The target is the urease accessory protein UreE.

Target sequence: MLVIHRRIAPQALWAAELLLNFEARSKSRLRCFSADGEDVGLFLERGQPPLHDGEFLQAEDGRVVRVCARPEQLLHVTCSNAFELTRAAYHLGNRHVALQVGDGWLRLLDDYVLKAMLEQLGAQTETIEAPFQPEHGAYGGGHHHSRHGDEDFNYPPKLHQFGVRL

Starting binder sequence: SEEAMIAEGAEAVRRTVEEVRKNRYNEEEAFEAAKRFVKELEKIVKRNAKGKSEVFLANFKGSRKILLRKGLMKYLEEAAQ

The two are predicted to dock like this:
Amino acid sequence: MLVIHRRIAPQALWAAELLLNFEARSKSRLRCFSADGEDVGLFLERGQPPLHDGEFLQAEDGRVVRVCARPEQLLHVTCSNAFELTRAAYHLGNRHVALQVGDGWLRLLDDYVLKAMLEQLGAQTETIEAPFQPEHGAYGGGHHHSRHGDEDFNYPPKLHQFGVRL
Amino acid sequence: SEEAMIAEGAEAVRRTVEEVRKNRYNEEEAFEAAKRFVKELEKIVKRNAKGKSEVFLANFKGSRKILLRKGLMKYLEEAAQ
Repeated sequence: MLVIHRRIAPQALWAAELLLNFEARSKSRLRCFSADGEDVGLFLERGQPPLHDGEFLQAEDGRVVRVCARPEQLLHVTCSNAFELTRAAYHLGNRHVALQVGDGWLRLLDDYVLKAMLEQLGAQTETIEAPFQPEHGAYGGGHHHSRHGDEDFNYPPKLHQFGVRL
Repeated sequence: SEEAMIAEGAEAVRRTVEEVRKNRYNEEEAFEAAKRFVKELEKIVKRNAKGKSEVFLANFKGSRKILLRKGLMKYLEEAAQ
């Protein structure tokens, strides 16, 4: 069993891999299986950003574990020009949507309400299956890192209150 | 020391990536480079672990398995991040 409490600096050698979608990478507590089927208990510090694609962890037995983003359903967003794409990114960011920014495109978790909003703004959307690695600051790093632990309306990225840290 | 082993491993990764990219290796050439890289890692382990670090040996064995499964270029790209 891999029991994991630590994020570590990049490593050249690792013994195991975790294939996790974005929701799973957002949890500080997780029970899962490694890519090889070994039982895994994840016990990370609360209030930290989601695990990113390619992040390294260390188990209590010293084994190094690499996190890999499991492909999942995303909205792939394009616009007629860069100006419109920039505006779409602004509106999504203003709603605290976890957003991956690419050259000429945006991606976010598949969401019917956001899809409709984006199409009303003139964006083109397509549902794809791909690894999701959103911008770091979109969910805590750049906006909320100075918080002292109180719950703040500025940080929930979802329509429901269940994304609020307590 | 483990720090020395990690540093040597990272340098071996960097050198191998540079070799493959600069020479634009095809799949067969990349596979042969992968074999040389695995042998270099074995030498690094023998030099630094002296058969004592079970943790390092587990990480080395796991990495060799993953490298052989994924292929050299994919492994090296992930390690260089």

Every structure here is computed, and every statement about binding is a prediction drawn from a modelled interface, not a measurement.

Q: Do I6V in the binder's first helix and F56H in its third make a weaker or stronger partner for the target?

A: Weaker, the prediction says. Binder I6 only grazes target Q11, and binder F56 has no lasting contact, yet the variant cannot be placed reliably. The contacts do not explain this. The starting design remains the parent sequence, the best so far and the basis for the next step.

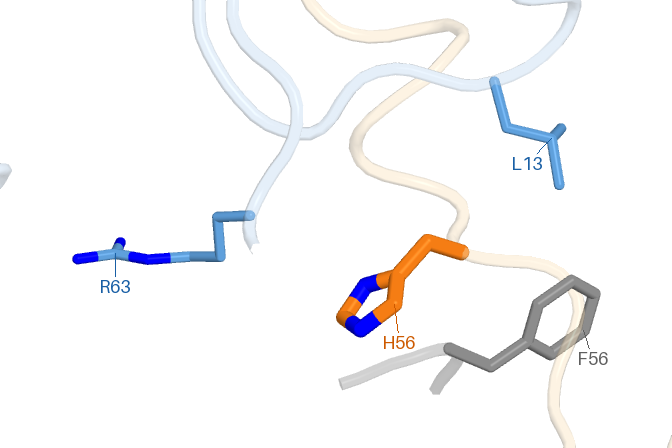
F56H laid onto the earlier pose near target L13 and R63, with the old side chain gray, the new one orange and target residues blue. Only one of the repeated predictions is pictured each time, with dashes for its possible hydrogen bonds; a bond that most other predictions lack is treated as absent in the text.

Q: In which direction do S63A and R64M, both in helix 3, shift affinity?

A: Upward, and by a lot, in the model. Binder S63 lay against target L13 and hydrogen-bonded to the backbone of target W14; A63 keeps only the L13 contact. Binder R64 had no regular partner, while M64 brushes L13. The pose shifts, bringing binder I6 against target L13 and binder I66 against target A15. Binder L41 leaves target L13, binder A58 leaves target R63, and binder K65 loses its salt bridge to target D36.

Less polar surroundings may suit that leucine, but neither substitution can claim the gain alone. Both enter the parent sequence.

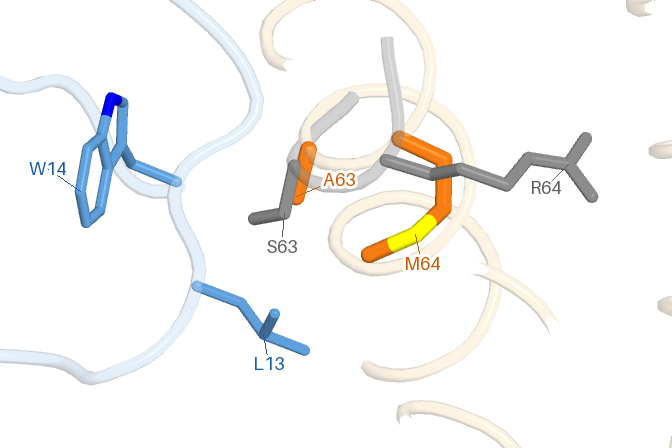
S63A and R64M beside target L13 and W14.

Q: Does the binder gain or lose affinity with I6V in helix 1 and N59Q in helix 3?

A: It is predicted to lose a great deal. Binder I6 rests on target L13, while binder N59 hydrogen-bonds to the backbone of target G62 and V64 and lies against target R63 and V64. The variant finds no dependable pose. Glutamine may hold its amide too far out, or valine may fall short of the leucine. The parent sequence stays.

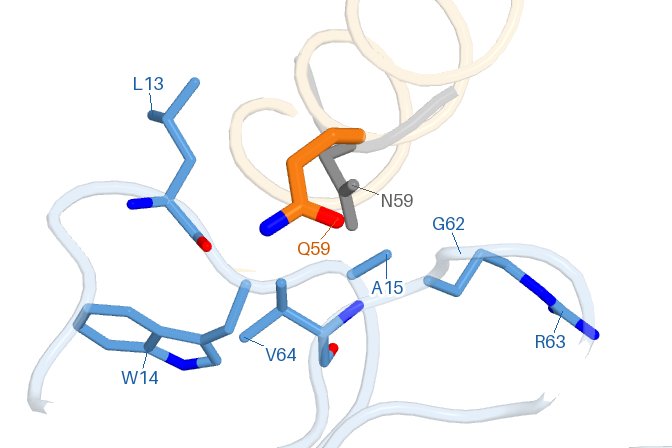
N59Q laid onto the earlier pose, with target L13, W14, A15, G62, R63 and V64.

Q: What do M64A and R69M, both in helix 3, mean for target engagement?

A: Probably much weaker engagement, so both are dropped. Binder M64 only brushes target L13, but binder R69 forms salt bridges with target E17 and D36. Methionine cannot pair with those acids, which may be why no convincing complex emerges, although the shorter side chain at binder position 64 could contribute.

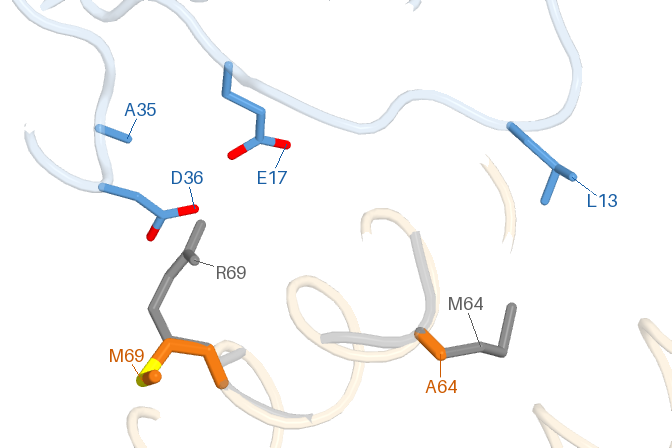
R69M and M64A laid onto the earlier pose, with target L13, E17, A35 and D36.

Q: With N59Y and I66V in helix 3, is the variant a stronger binder than the parent sequence?

A: No, it is predicted to be far weaker, and its placement is uncertain. Tyrosine replaces the compact amide that binder N59 offers the target backbone, and valine trims binder I66, which spans target W14, A15, A16 and E17. Either could disturb a close fit, and neither is kept.

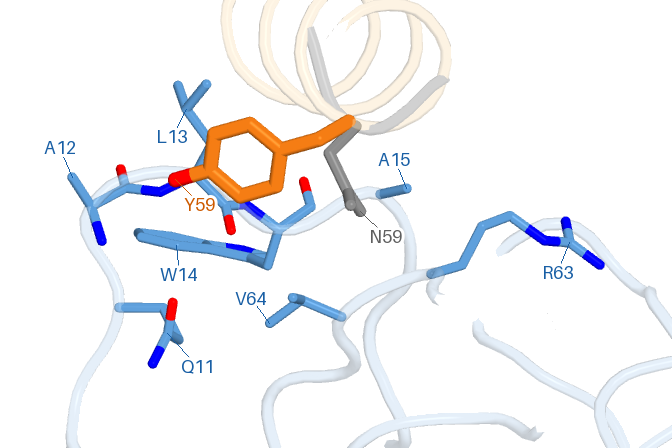
N59Y laid onto the earlier pose, with target Q11, A12, L13, W14, A15, R63 and V64.

Q: Do L67K and R69K in helix 3 make a weaker or stronger partner?

A: Stronger, by prediction. Binder position 67 makes no lasting contact as leucine or lysine. Binder R69 bridged target E17 and D36; K69 keeps the D36 bridge and lies against target L159 and G163. Lysine plausibly suits this spot by offering both a charge and a flexible hydrocarbon stem, though an indirect effect of L67K cannot be excluded. Both join the parent sequence.

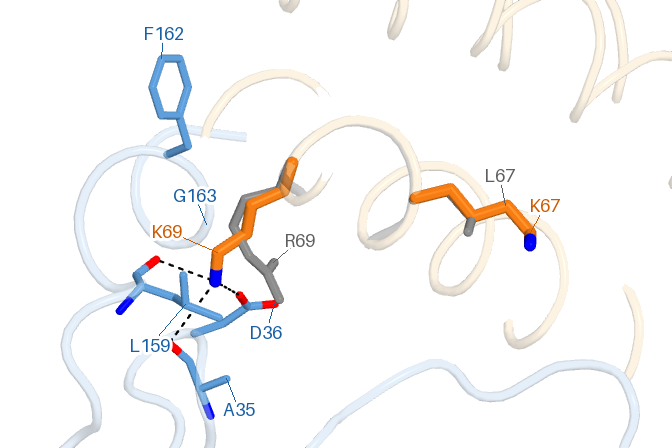
R69K and L67K, with the old binder laid onto the new pose, near target A35, D36, L159, F162 and G163.

Q: Which way do A34Y in helix 2 and A63S in helix 3 move affinity?

A: Neither way; affinity is likely about unchanged. Binder Y34 settles against target L166, which alanine only skimmed. Binder position 63, as alanine or serine, now touches target L13 and shares a backbone hydrogen bond with target W14. Either small residue seems to serve, so the earlier large gain may not rest on alanine itself. The parent sequence stands.

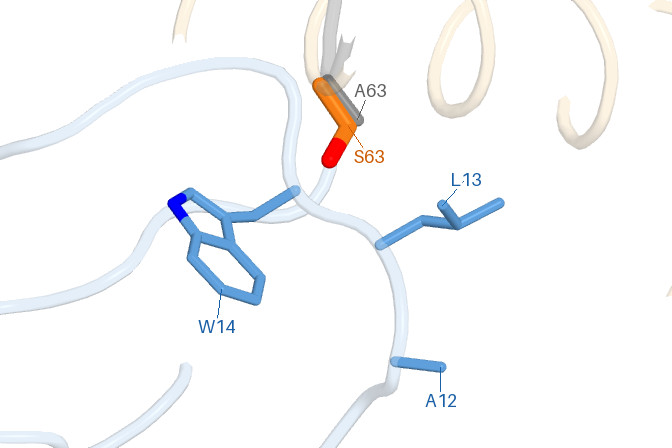
A63S beside target A12, L13 and W14.

Q: Do E27D and F31L in helix 2 gain or lose affinity?

A: Neither, as modelled. Binder E27 grazed target Q161 and binder F31 leaned on target R165; their shorter replacements hold neither contact. These contacts appear dispensable, but with nothing gained the substitutions are left behind.

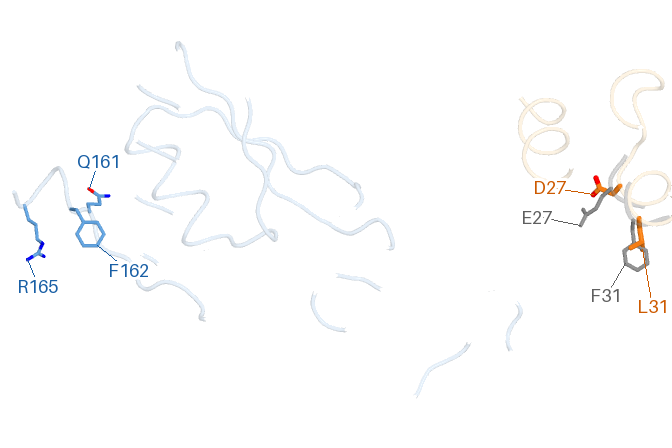
F31L and E27D near target Q161, F162 and R165.

Q: What follows for engagement from K65W and K69L in helix 3?

A: Probably weaker engagement. Binder W65 covers target V164 and L166, where lysine only skimmed L166. Binder L69 still meets target L159 but gives up target G163 and the salt bridge to target D36. A like-charge approach between binder K70 and target R66 also disappears. As with R69M, removing the charge accompanies a setback, suggesting that extra hydrophobic contact does not replace it. Neither substitution is kept.

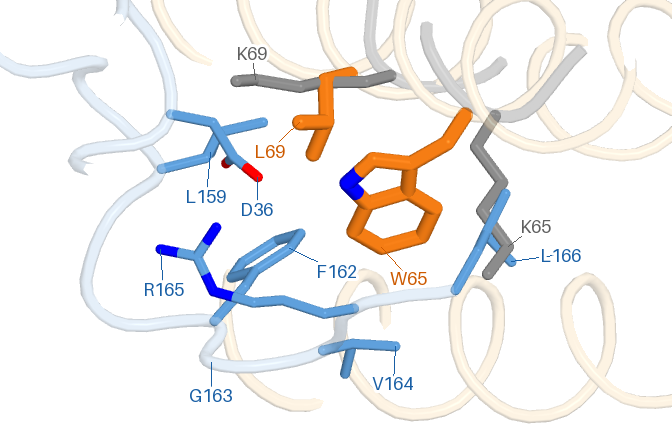
K69L and K65W with target D36, L159, F162, G163, V164, R165 and L166.

Q: Do M64I and L76M in helix 3 give a stronger binder than the parent sequence?

A: No, a roughly equivalent one is predicted. Binder position 64 loses its faint touch on target L13, and binder position 76 loses its contact with target F162. Neither contact looks essential, and the parent sequence carries on.

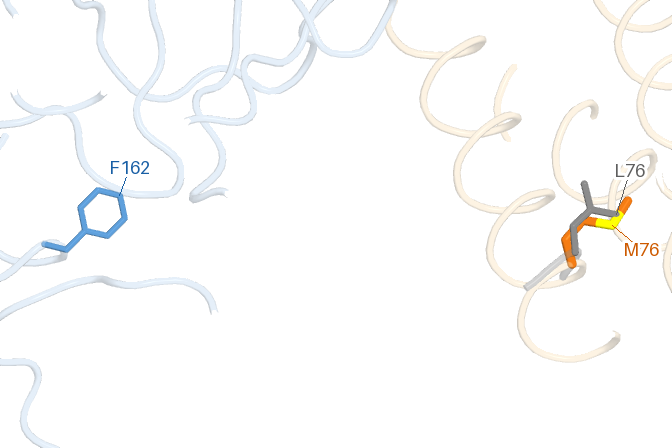
L76M near target F162.

Q: Is the variant with F31D in helix 2 and I66L in helix 3 a weaker or stronger partner?

A: Apparently neither, in the model. Binder D31 releases target R165. Binder L66 retains target A16 and E17 but not W14 or A15. Binder A63 loses its backbone hydrogen bond to target W14, while binder K70 no longer sits close to target R66. An aliphatic residue of the same size seems adequate at binder position 66, but the parent sequence is retained.

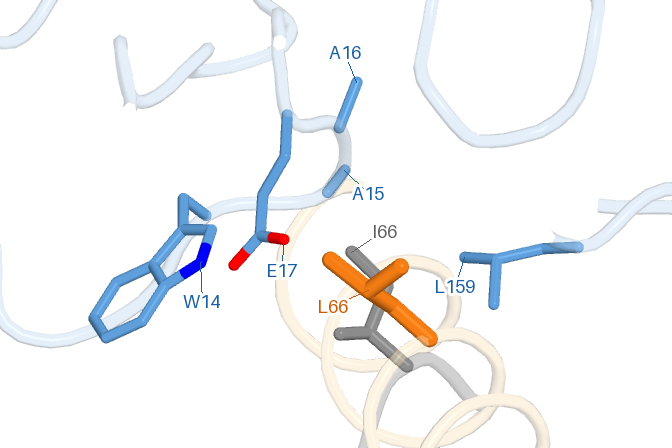
I66L with target W14, A15, A16, E17 and L159.

Q: In which direction do G62Y and K70N in helix 3 shift affinity?

A: Downward; affinity likely drops steeply, and no trustworthy pose is found. Binder G62 lies just within reach of target W14 and A15, where a tyrosine ring may not fit. Binder K70 forms a salt bridge with target E17 that asparagine cannot make. Crowding or lost charge could be responsible, and both substitutions are discarded.

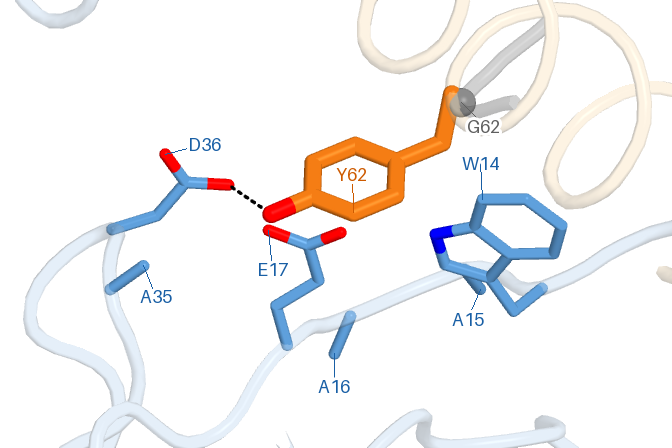
G62Y with target W14, A15, A16, E17, A35 and D36.

Q: Does the binder gain or lose affinity with F31K in helix 2 and M73E in helix 3?

A: Neither; predicted affinity holds about level. Binder F31 touched target R165, and binder M73 touched target L159 and F162. The charged replacements keep none of these contacts, suggesting that this side of the interface is forgiving. The parent sequence is unchanged.

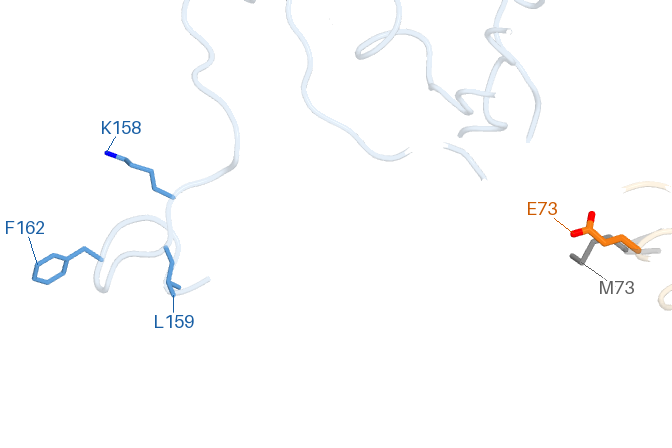
M73E near target K158, L159 and F162.

Q: What is the consequence for engagement of I6E in helix 1 and G62N in helix 3?

A: Probably far weaker engagement, with no reliable placement. Glutamate puts a charge where binder I6 met hydrophobic target L13, and asparagine adds bulk where binder G62 approached target W14 and A15. Both are plausible causes, and neither goes forward.

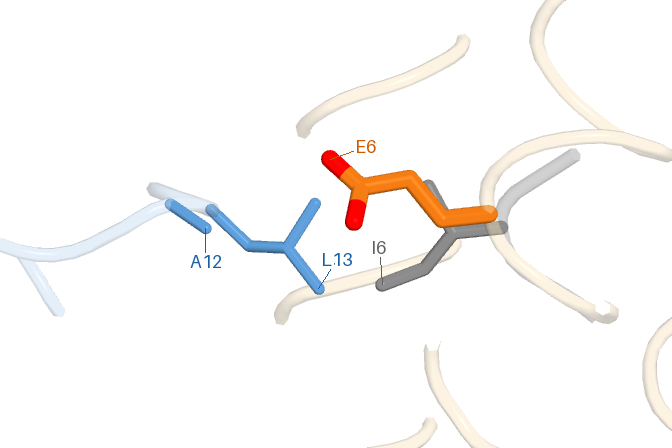
I6E near target A12 and L13.

Q: Do F56W and L76I in helix 3 make a stronger binder than the parent sequence?

A: No, the two are predicted to be comparable. Binder F56 now rests on target L13, and tryptophan does likewise, so either aromatic ring seems acceptable. Binder I76 loses target F162, again at no evident cost. The parent sequence remains.

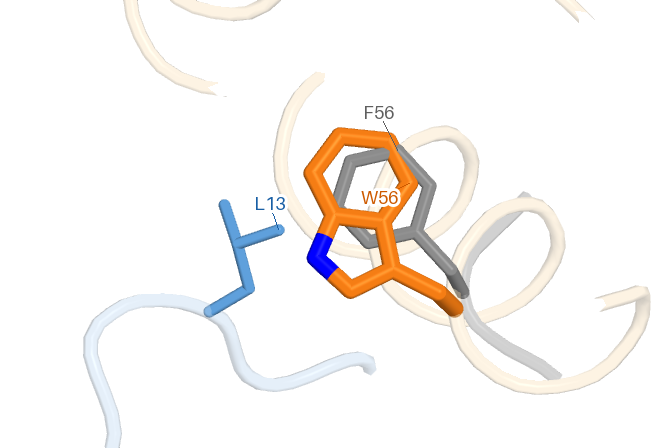
F56W beside target L13.

Q: Do M64Y and L76M in helix 3 make a weaker or stronger partner?

A: Weaker, according to the model. Binder Y64 contacts target L13 more fully than methionine did, binder M76 keeps target F162, and binder A30 also reaches F162. Since L76M was tolerated alongside M64I, tyrosine is the likelier cause, though the contacts do not show why. The pair is set aside.

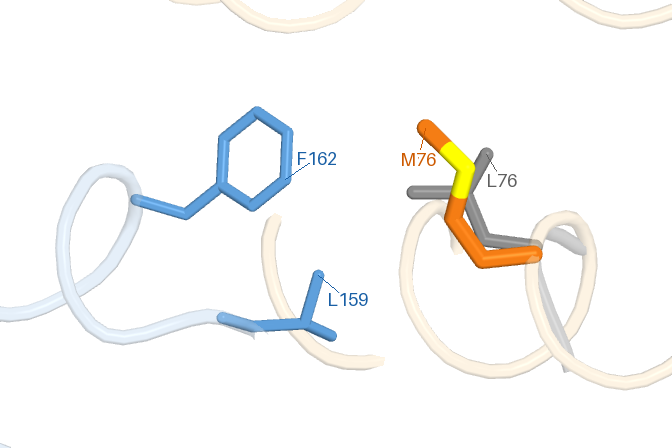
L76M near target L159 and F162.

Q: Which way do E27R in helix 2 and G62E in helix 3 move affinity?

A: Downward; affinity likely drops. Binder position 27 trades a faint contact with target Q161 for one with target F162. Binder E62 presses against target A15, which glycine only skimmed, and binder F60 reaches target L13. However, binder A63 loses its backbone bond to target W14, binder I66 loses target E17, and binder K70 no longer sits near target R66. A side chain at binder position 62 may wedge the helix away, consistent with the tyrosine and asparagine variants. The parent sequence holds.

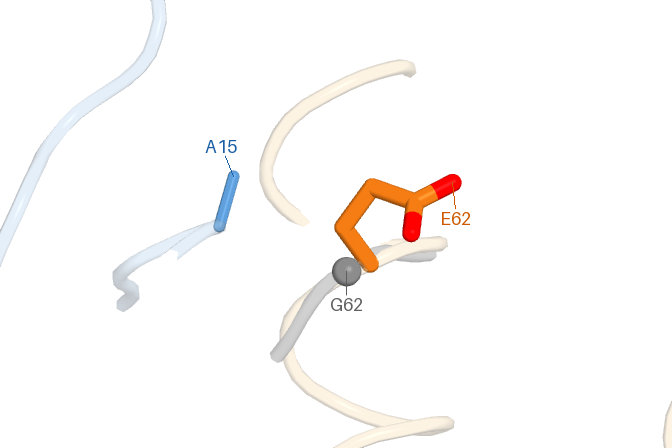
G62E beside target A15.

Q: Do F31D in helix 2 and I66Y in helix 3 gain or lose affinity?

A: A heavy loss is predicted. Binder D31 leaves target R165 and grazes target G163. Binder Y66 keeps isoleucine's contacts, adds target D36 and hydrogen-bonds to target E17, while binder K69 also nestles against D36. But the pose shifts: binder F56 leaves target L13, and the hydrogen bonds from binder N59 and A63 to the backbones of target G62 and W14, respectively, are lost.

F31D was tolerated with I66L, so tyrosine is the likely cause, its bulk perhaps displacing the helix. Neither substitution is kept.

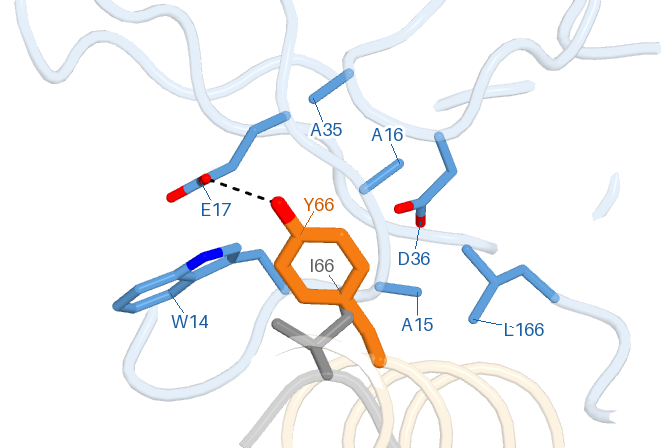
I66Y with target W14, A15, A16, E17, A35, D36 and L166.

The best design overall carries S63A, R64M, L67K and R69K. It is predicted to bind far better than the starting design, with a confidently modelled interface.

Final sequence: SEEAMIAEGAEAVRRTVEEVRKNRYNEEEAFEAAKRFVKELEKIVKRNAKGKSEVFLANFKGAMKIKLKKGLMKYLEEAAQ

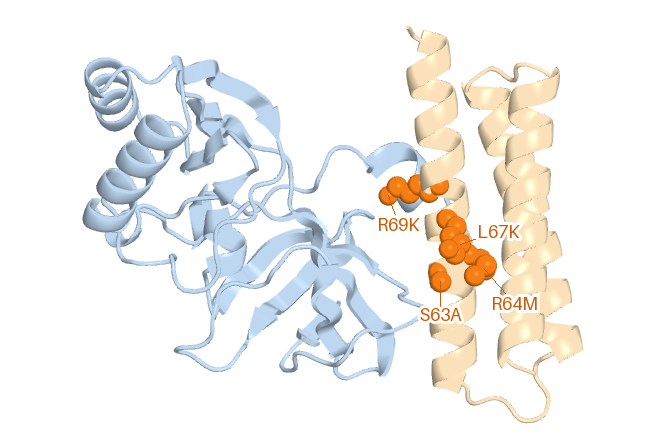
The final complex, with the target pale blue, the binder pale orange and the side chains that differ from the start as orange spheres.

So what does UreE want from a binder? Substitutions came in pairs, so each preference is an inference. The predictions favor helix 3 lying close along target residues 13 to 17, with glycine at binder position 62, a small residue at 63, and isoleucine or leucine at 66. Around target L13, they favor isoleucine at binder position 6, an aromatic ring at 56, and methionine or isoleucine at 64. They also favor binder N59 for bonding to the backbone of target G62 and V64, and lysines at binder positions 69 and 70 facing target D36 and E17.

The contacts of binder positions 31, 73 and 76 with the target's C-terminal region appear more negotiable. The predictions discourage replacing binder I6, N59 or G62, removing the charge at 69 or 70, and placing tyrosine at 64 or 66, even when it adds contacts.